# Shaping a minibinder against a helical face of transcription-repair coupling factor

The surface this minibinder covers on bacterial transcription-repair coupling factor is mostly helical. Nonpolar side chains run along it, with charged residues at their borders and a partly aromatic patch on the neighbouring strands.

Target sequence: MLVHSVLFWLRPDLSPADRNAFRAGLESLRAAKTVESLYIGCPAPTPDRPVIDRSYAFALTIVFKDVAAHDAYQVDPLHLAFVENHKAKWTRVQIYDAA

Starting binder, 93 residues: SVSKALRVGMMVLEDYEKNGVGSEAKGQEFRKAAKRLAAEAEEEDVKQAARDVVKAIEDFIGSGLTSEEKAEELKKKIVALIRALAKYEPFFV

The two are predicted to dock like this:
Amino acid sequence: MLVHSVLFWLRPDLSPADRNAFRAGLESLRAAKTVESLYIGCPAPTPDRPVIDRSYAFALTIVFKDVAAHDAYQVDPLHLAFVENHKAKWTRVQIYDAA
Amino acid sequence: SVSKALRVGMMVLEDYEKNGVGSEAKGQEFRKAAKRLAAEAEEEDVKQAARDVVKAIEDFIGSGLTSEEKAEELKKKIVALIRALAKYEPFFV
Repeated sequence: MLVHSVLFWLRPDLSPADRNAFRAGLESLRAAKTVESLYIGCPAPTPDRPVIDRSYAFALTIVFKDVAAHDAYQVDPLHLAFVENHKAKWTRVQIYDAA
Repeated sequence: SVSKALRVGMMVLEDYEKNGVGSEAKGQEFRKAAKRLAAEAEEEDVKQAARDVVKAIEDFIGSGLTSEEKAEELKKKIVALIRALAKYEPFFV
């Protein structure tokens, strides 16, 4: 099992429509061939603690069966379309891959 | 852009899987984009991976976009190119 976590920081000048399109784009990745499960979130309203980073706009969590499934996702046309359509919207990404 | 070019390449393979033949127009578009990347990339491992993709797409086109062996080789080379790009480009998420 591989857990692929991606944190996105977005351009501050995005319209609400652009932010909605970005979230819909993340949701569309659920249809990619090797995705076992997919979750999308924003910073949660948990109590404020120094160890909690709330500066990101969206968190994407994907579960893959293995590294080969993750690699197949990287070349899936749905993932490549997401990147093409939305890469200009983020200013930073941070990735954590755990197995 | 590179992500658009790579998508076209994977769509050639998707067309082959669906129809038994890849699209000639998409195949030629992808070949040209891969050649441009091979010429313009700064990093030697990206340049080499792009050259390997050019050879693979030319071999697939030369088979009439119908050879399973050439389609599998093309897929392997596209994956290798994406891995090389991901070392230098944070847009693969």

The binder's helix 1 lies along the target's Pro77, Leu80, Ala81, Val83 and Glu84, while its helix 4 meets the target's Asp71 and Val75. Its C-terminal loop reaches the target's Val6, Phe8 and Trp90.

All structures and changes in binding described here come from computation, not experiment. Each mutant is compared with the working design, the best sequence up to that point.

## Helix 4 and the start of helix 1

K75Y replaces a lysine on binder helix 4 that has no steady contact with the target. The mutation is predicted to be very helpful and enters the working design. The new tyrosine rests against the target's Val75, and the binder's Ile78, Val79 and Phe92 gain contacts with the target's Val75, Asp71 and Leu80, respectively. A broad ring probably covers this nonpolar spot better than a flexible, charged chain.

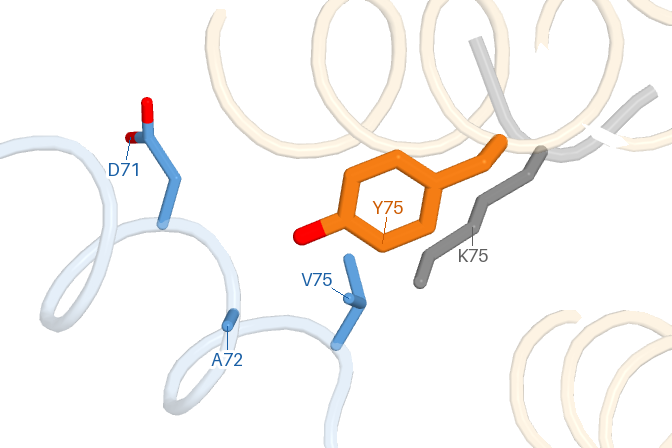
K75Y near target Asp71, Ala72 and Val75, with the old side chain gray, the new one orange and target residues blue. The close-ups each come from a single predicted structure, whose polar contacts are dashed; only those that persist from model to model count as bonds in the text.

S3L changes a serine at the start of binder helix 1 that touches the target's Val83. It is predicted to be harmless but no improvement, so the serine stays. Leucine spans the target's Val83, Glu84 and Lys87, but the binder's Leu6 and Phe92 lose the target's Leu80, and binder Phe91 trades target Trp90 for Val83. The gains and losses may cancel.

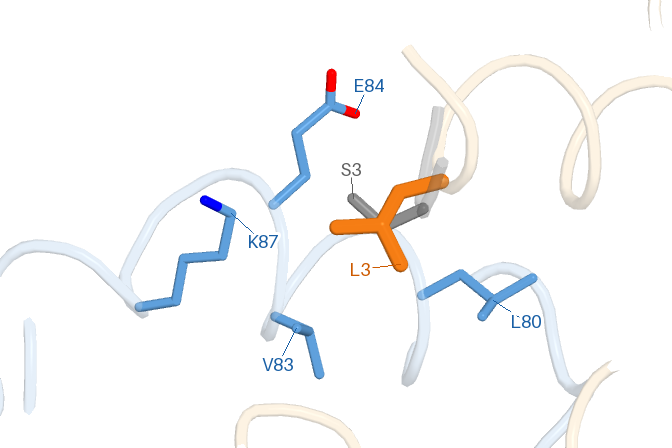
S3L beside the target's Leu80, Val83, Glu84 and Lys87.

On helix 4, V79K alters a valine that sits against the target's Asp71 and Val75. By the model, this mutant is far less likely to bind. Lysine still touches target Val75 but forms no salt bridge with Asp71, and the binder's Ile78 loses its contact with that valine. A nearby acid does not guarantee an ion pair, and the long, charged chain probably disrupts a close fit.

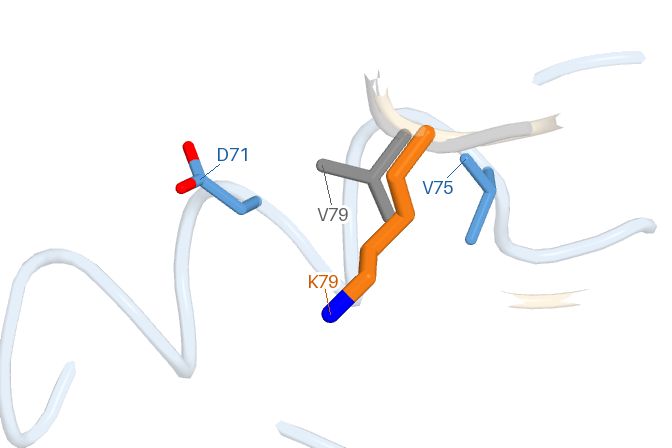
V79K with the target's Asp71 and Val75.

V79I adds just one carbon to the same valine, opposite target Asp71 and Val75. The result is inferior by the score, and valine is retained. Isoleucine keeps both contacts, but the binder's Tyr75 comes away from the target's Val75. Together, the two substitutions suggest that this position has little room to spare.

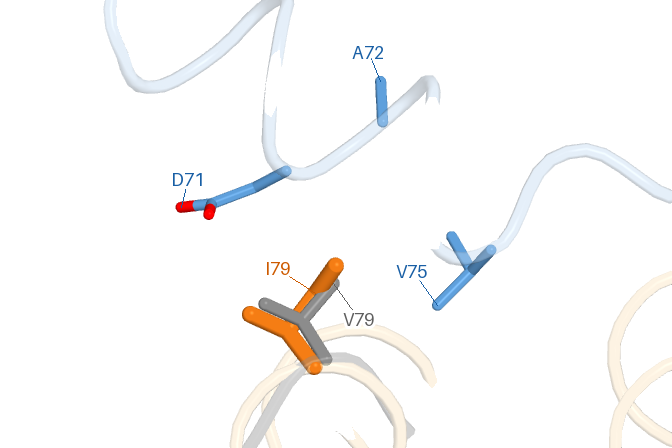
V79I facing the target's Asp71, Ala72 and Val75.

## The middle of helix 1

R7I+M11L changes two binder residues a helical turn apart. Arg7 lies over the target's Pro77, Leu80 and Ala81, while Met11 has no steady partner. The pair is predicted to be helpful, and both mutations are carried forward. Binder Ile7 covers the same residues as the arginine, and Leu11 just grazes target Pro77. An uncharged side chain plausibly suits this nonpolar patch better, although neither mutation is tested alone.

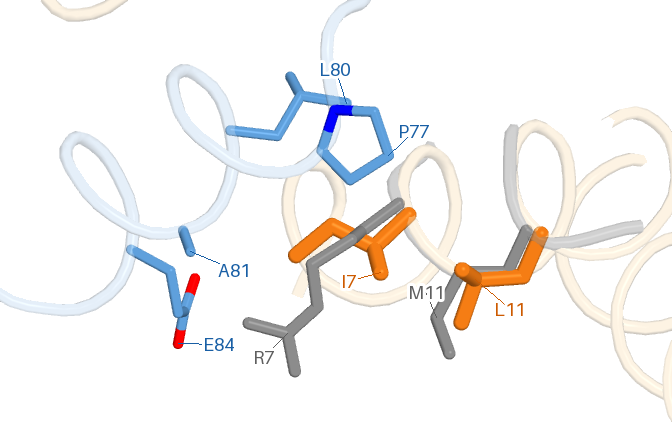
R7I+M11L alongside the target's Pro77, Leu80, Ala81 and Glu84.

## The C-terminal loop and helix 4

V93W enlarges the binder's terminal valine, which nestles among the target's Val6, Phe8, Trp90, Val93 and Ile95 and makes a backbone hydrogen bond to target His4. The change is predicted to be very harmful. Tryptophan gives up the target's Val6 and Phe8 for His79 and Phe82, and the hydrogen bond moves to target Gln74. The ring seems too large to sit where valine does, even though both are hydrophobic.

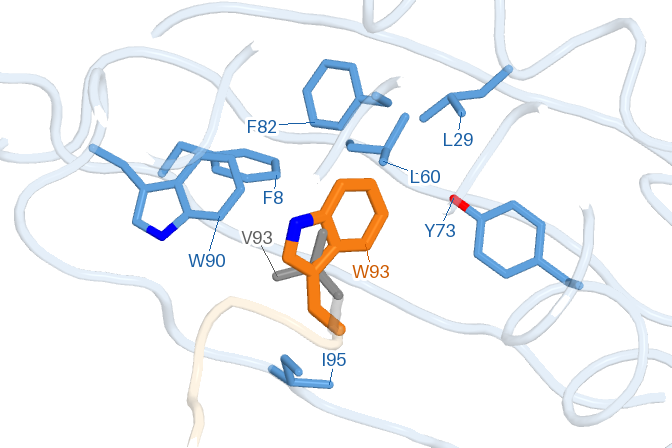
V93W among target residues including Phe8, Tyr73, Phe82, Trp90 and Ile95.

R83I replaces a helix 4 arginine that forms a salt bridge with the target's Asp71. The model rates this mutant less likely to bind. Isoleucine only brushes the aspartate and cannot complement its charge, so the missing ion pair is the likely cost.

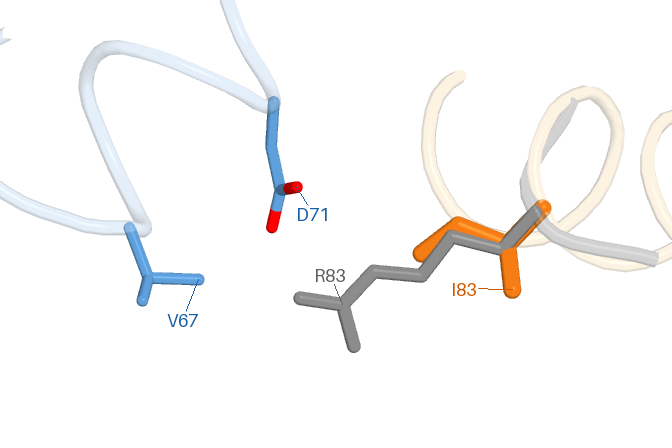
R83I near the target's Val67 and Asp71.

A25E+Y75F combines a change at binder Ala25, on helix 2 and without steady target contact, with removal of the hydroxyl from binder Tyr75, which touches target Val75. By the score, the mutant is inferior. Phenylalanine contacts the target's Ala72 as well as Val75, and a salt bridge to target Lys33 passes from binder Glu14 to Glu17. These contacts do not explain the decline, which could come from either mutation.

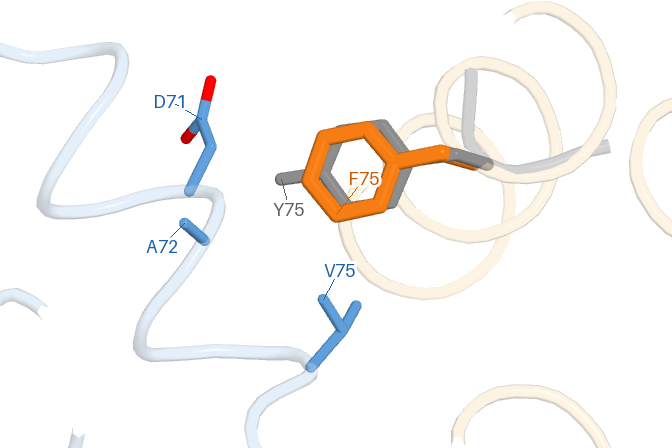
Y75F with the target's Asp71, Ala72 and Val75.

## The central nonpolar patch and its borders

In I7V+Y75E, the binder residues changed are Ile7, over target Pro77, Leu80 and Ala81, and Tyr75, against target Val75. This combination is far less likely to bind, by the model. The shorter valine reaches only target Leu80, and the glutamate hardly meets Val75. Both mutations probably reduce nonpolar coverage, and new hydrogen bonds from binder Ser3 to target Glu84 and Lys87 do not appear to compensate.

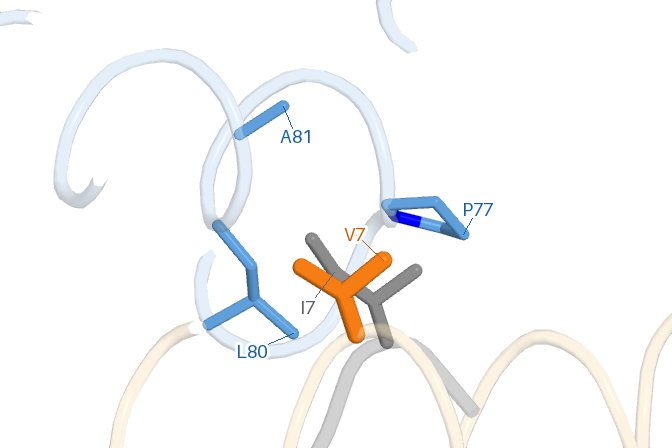
I7V over the target's Pro77, Leu80 and Ala81.

E17A+P90D alters binder Glu17, a helix 1 residue with no steady partner, and binder Pro90, a loop residue that skims the target's Trp90 and Val93. Together they are predicted to be harmful. The alanine makes no steady contact, while the aspartate lies against target Val93. Placing a charge by a nonpolar residue or losing proline's rigidity could be responsible, but an effect of E17A cannot be excluded.

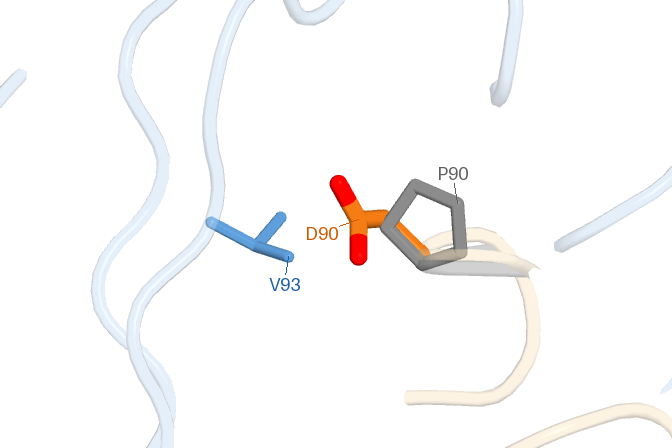
P90D next to the target's Val93.

S3D+Y75R puts charges in place of binder Ser3, now touching target Glu84, and binder Tyr75, which leans on target Val75. The mutant is far inferior by the score. The aspartate forms a salt bridge with target Lys87 but sits close to the like charge of Glu84. The arginine finds no steady contact, and the binder's Val79, Phe91 and Phe92 all lose contacts. Repulsion and the loss of the ring may both contribute.

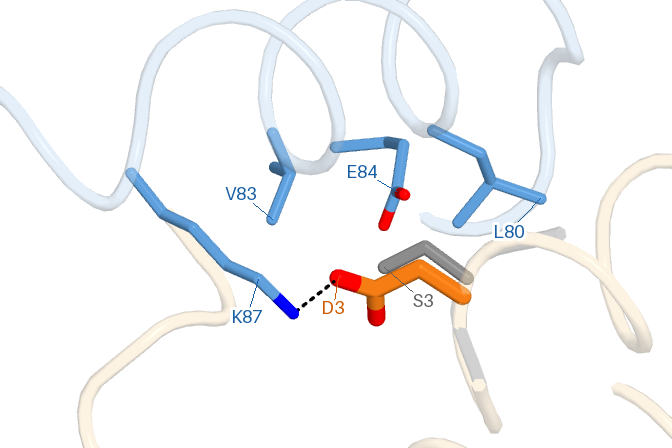
S3D beside the target's Leu80, Val83, Glu84 and Lys87.

## Around the target's Asp71 and Glu84

S3L+I82R pairs the leucine substitution at binder Ser3, next to target Glu84, with a change at binder Ile82, which touches target Gln74 and Val75 from helix 4. This mutant is superior by the score and becomes the working design. The leucine again spans target Val83, Glu84 and Lys87. The arginine keeps isoleucine's contacts and adds a salt bridge to target Asp71. Because S3L alone makes no clear difference in an earlier background, I82R is the likelier source of the gain, apparently by adding an ion pair without giving up its packing.

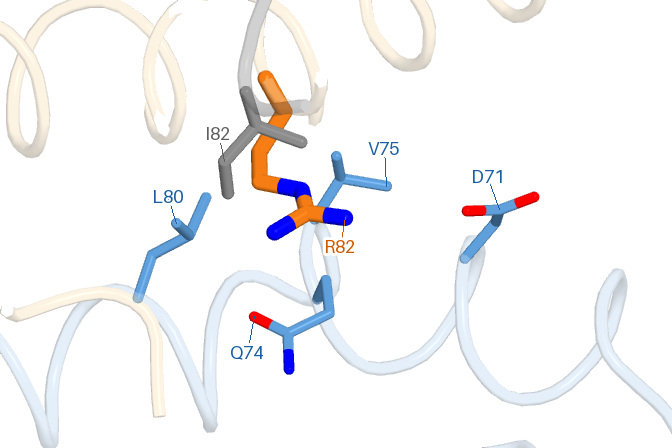
I82R with the target's Asp71, Gln74, Val75 and Leu80.

K4H swaps out a helix 1 lysine that both lies against the target's Glu84 and forms a salt bridge with it. By the model, the mutant is about as likely to bind, and the lysine stays. Histidine makes only glancing contact with that glutamate, and binder Tyr75 loses a contact with target Ala72. The salt bridge may be worth little, as is common for ion pairs exposed to water.

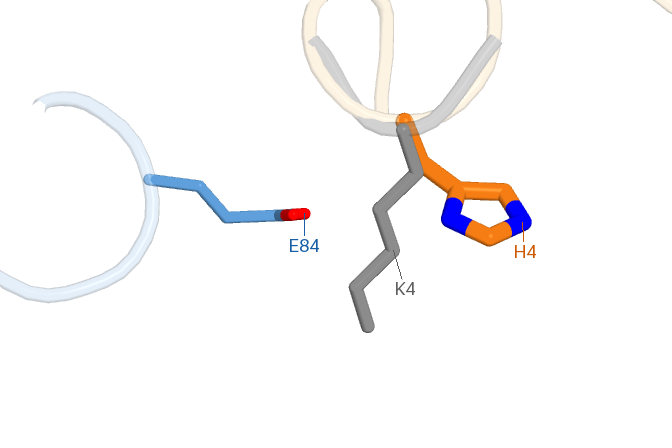
K4H opposite the target's Glu84.

## Along the contact faces of helices 1 and 4

L3K+M10V changes binder Leu3, which covers target Val83, Glu84 and Lys87, and binder Met10, which stretches across target Val75 and Pro77. The pair is predicted to be very harmful. The model cannot place this mutant reliably on the target, so there are no new contacts to interpret. Lysine might be repelled by target Lys87, and valine might lack methionine's reach, but both ideas are conjecture.

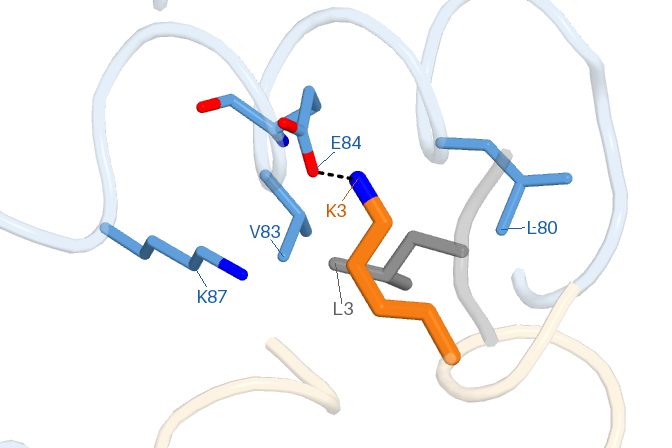
L3K with the target's Leu80, Val83, Glu84 and Lys87.

L6A+R83E shortens binder Leu6, which touches target Leu80, and reverses the charge of binder Arg83, a partner of target Asp71. By the score, this mutant is far inferior. Neither new residue holds a steady contact, and the binder shifts, bringing its Ile7 to target Gln74 and its Leu11 to target Asp71. Losing a nonpolar contact on one helix and an ion pair on the other probably unsettles the original placement.

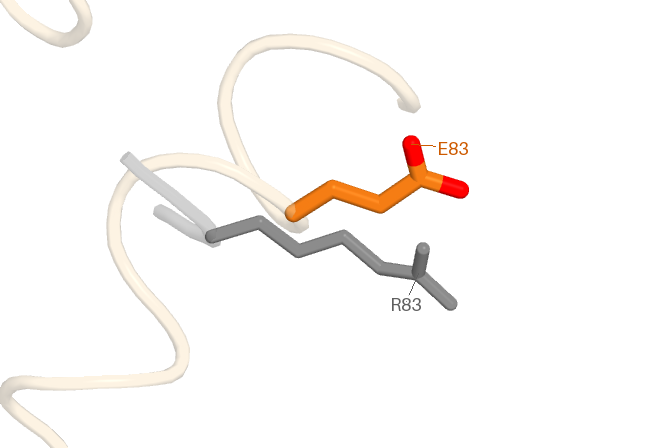
R83E, with the old binder laid onto the new pose and no target residue near enough to draw.

I7M+A86S alters binder Ile7, over target Pro77, Leu80 and Ala81, and binder Ala86, which has no steady target contact. The changes are predicted to be harmless, with no gain, and are not kept. Methionine covers the same patch, and serine stays out of contact. Position 7 seems to accept different nonpolar shapes, provided they reach across the patch.

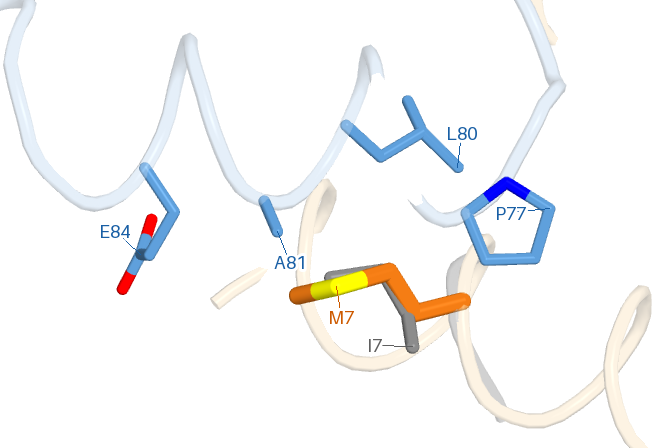
I7M over the target's Pro77, Leu80, Ala81 and Glu84.

L3D+R82N replaces binder Leu3, against target Val83, Glu84 and Lys87, and binder Arg82, which pairs with target Asp71 and touches Gln74 and Val75. The model finds this mutant less likely to bind. The aspartate again pairs with target Lys87 while sitting near the negative Glu84, and the asparagine retains only target Val75. Binder Phe91 moves from target Val83 to Trp90 and Thr91. Reduced packing, repulsion and the lost bridge to target Asp71 may all play a part.

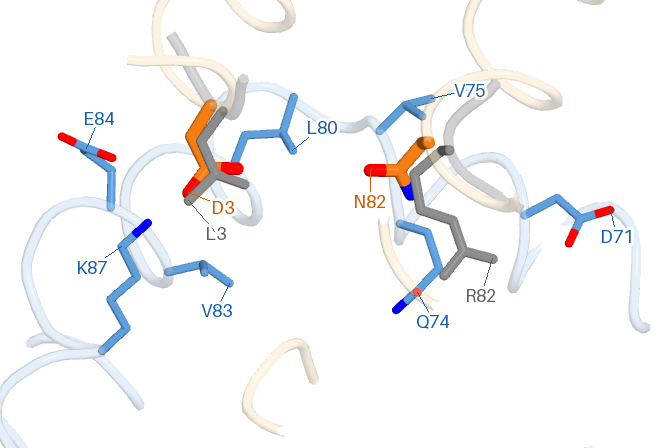
L3D+R82N with target residues including Asp71, Val75, Val83, Glu84 and Lys87.

## The interface as a whole

The best design carries S3L+R7I+M11L+K75Y+I82R. By the model, it is far more likely to bind than the starting binder, and its interface is predicted with confidence.

Final sequence: SVLKALIVGMLVLEDYEKNGVGSEAKGQEFRKAAKRLAAEAEEEDVKQAARDVVKAIEDFIGSGLTSEEKAEELYKKIVALRRALAKYEPFFV

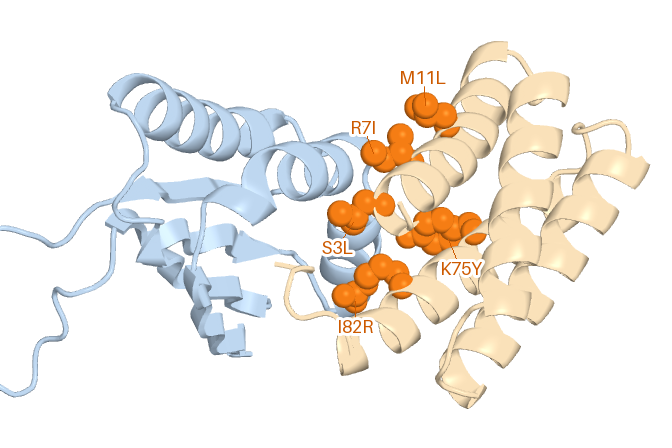
The final complex, with the target pale blue, the binder pale orange and side chains that differ from the start as orange spheres.

The predictions favor nonpolar coverage of the target's Val75, Pro77, Leu80 and Ala81. On the binder, that means isoleucine or methionine at position 7 and a compact valine at 79, with tyrosine at 75 lying by target Ala72 and Val75. Binder Leu3, Leu6, Met10 and Leu11 extend the packing, though S3L alone is neutral and the others are changed only in pairs. At binder position 93, valine suits the patch on the target's strands far better than tryptophan.

Among the charges, the predictions favor arginines at binder positions 82 and 83, both pairing with the target's Asp71, whereas the bridge from binder Lys4 to target Glu84 appears dispensable. They argue against charged residues at binder positions 75 and 79 and extra bulk at 79 and 93. With less certainty, since the evidence comes from paired mutations, they also disfavor a charge at position 3, an acid at 83 or 90, and shorter side chains at 6, 7 and 10.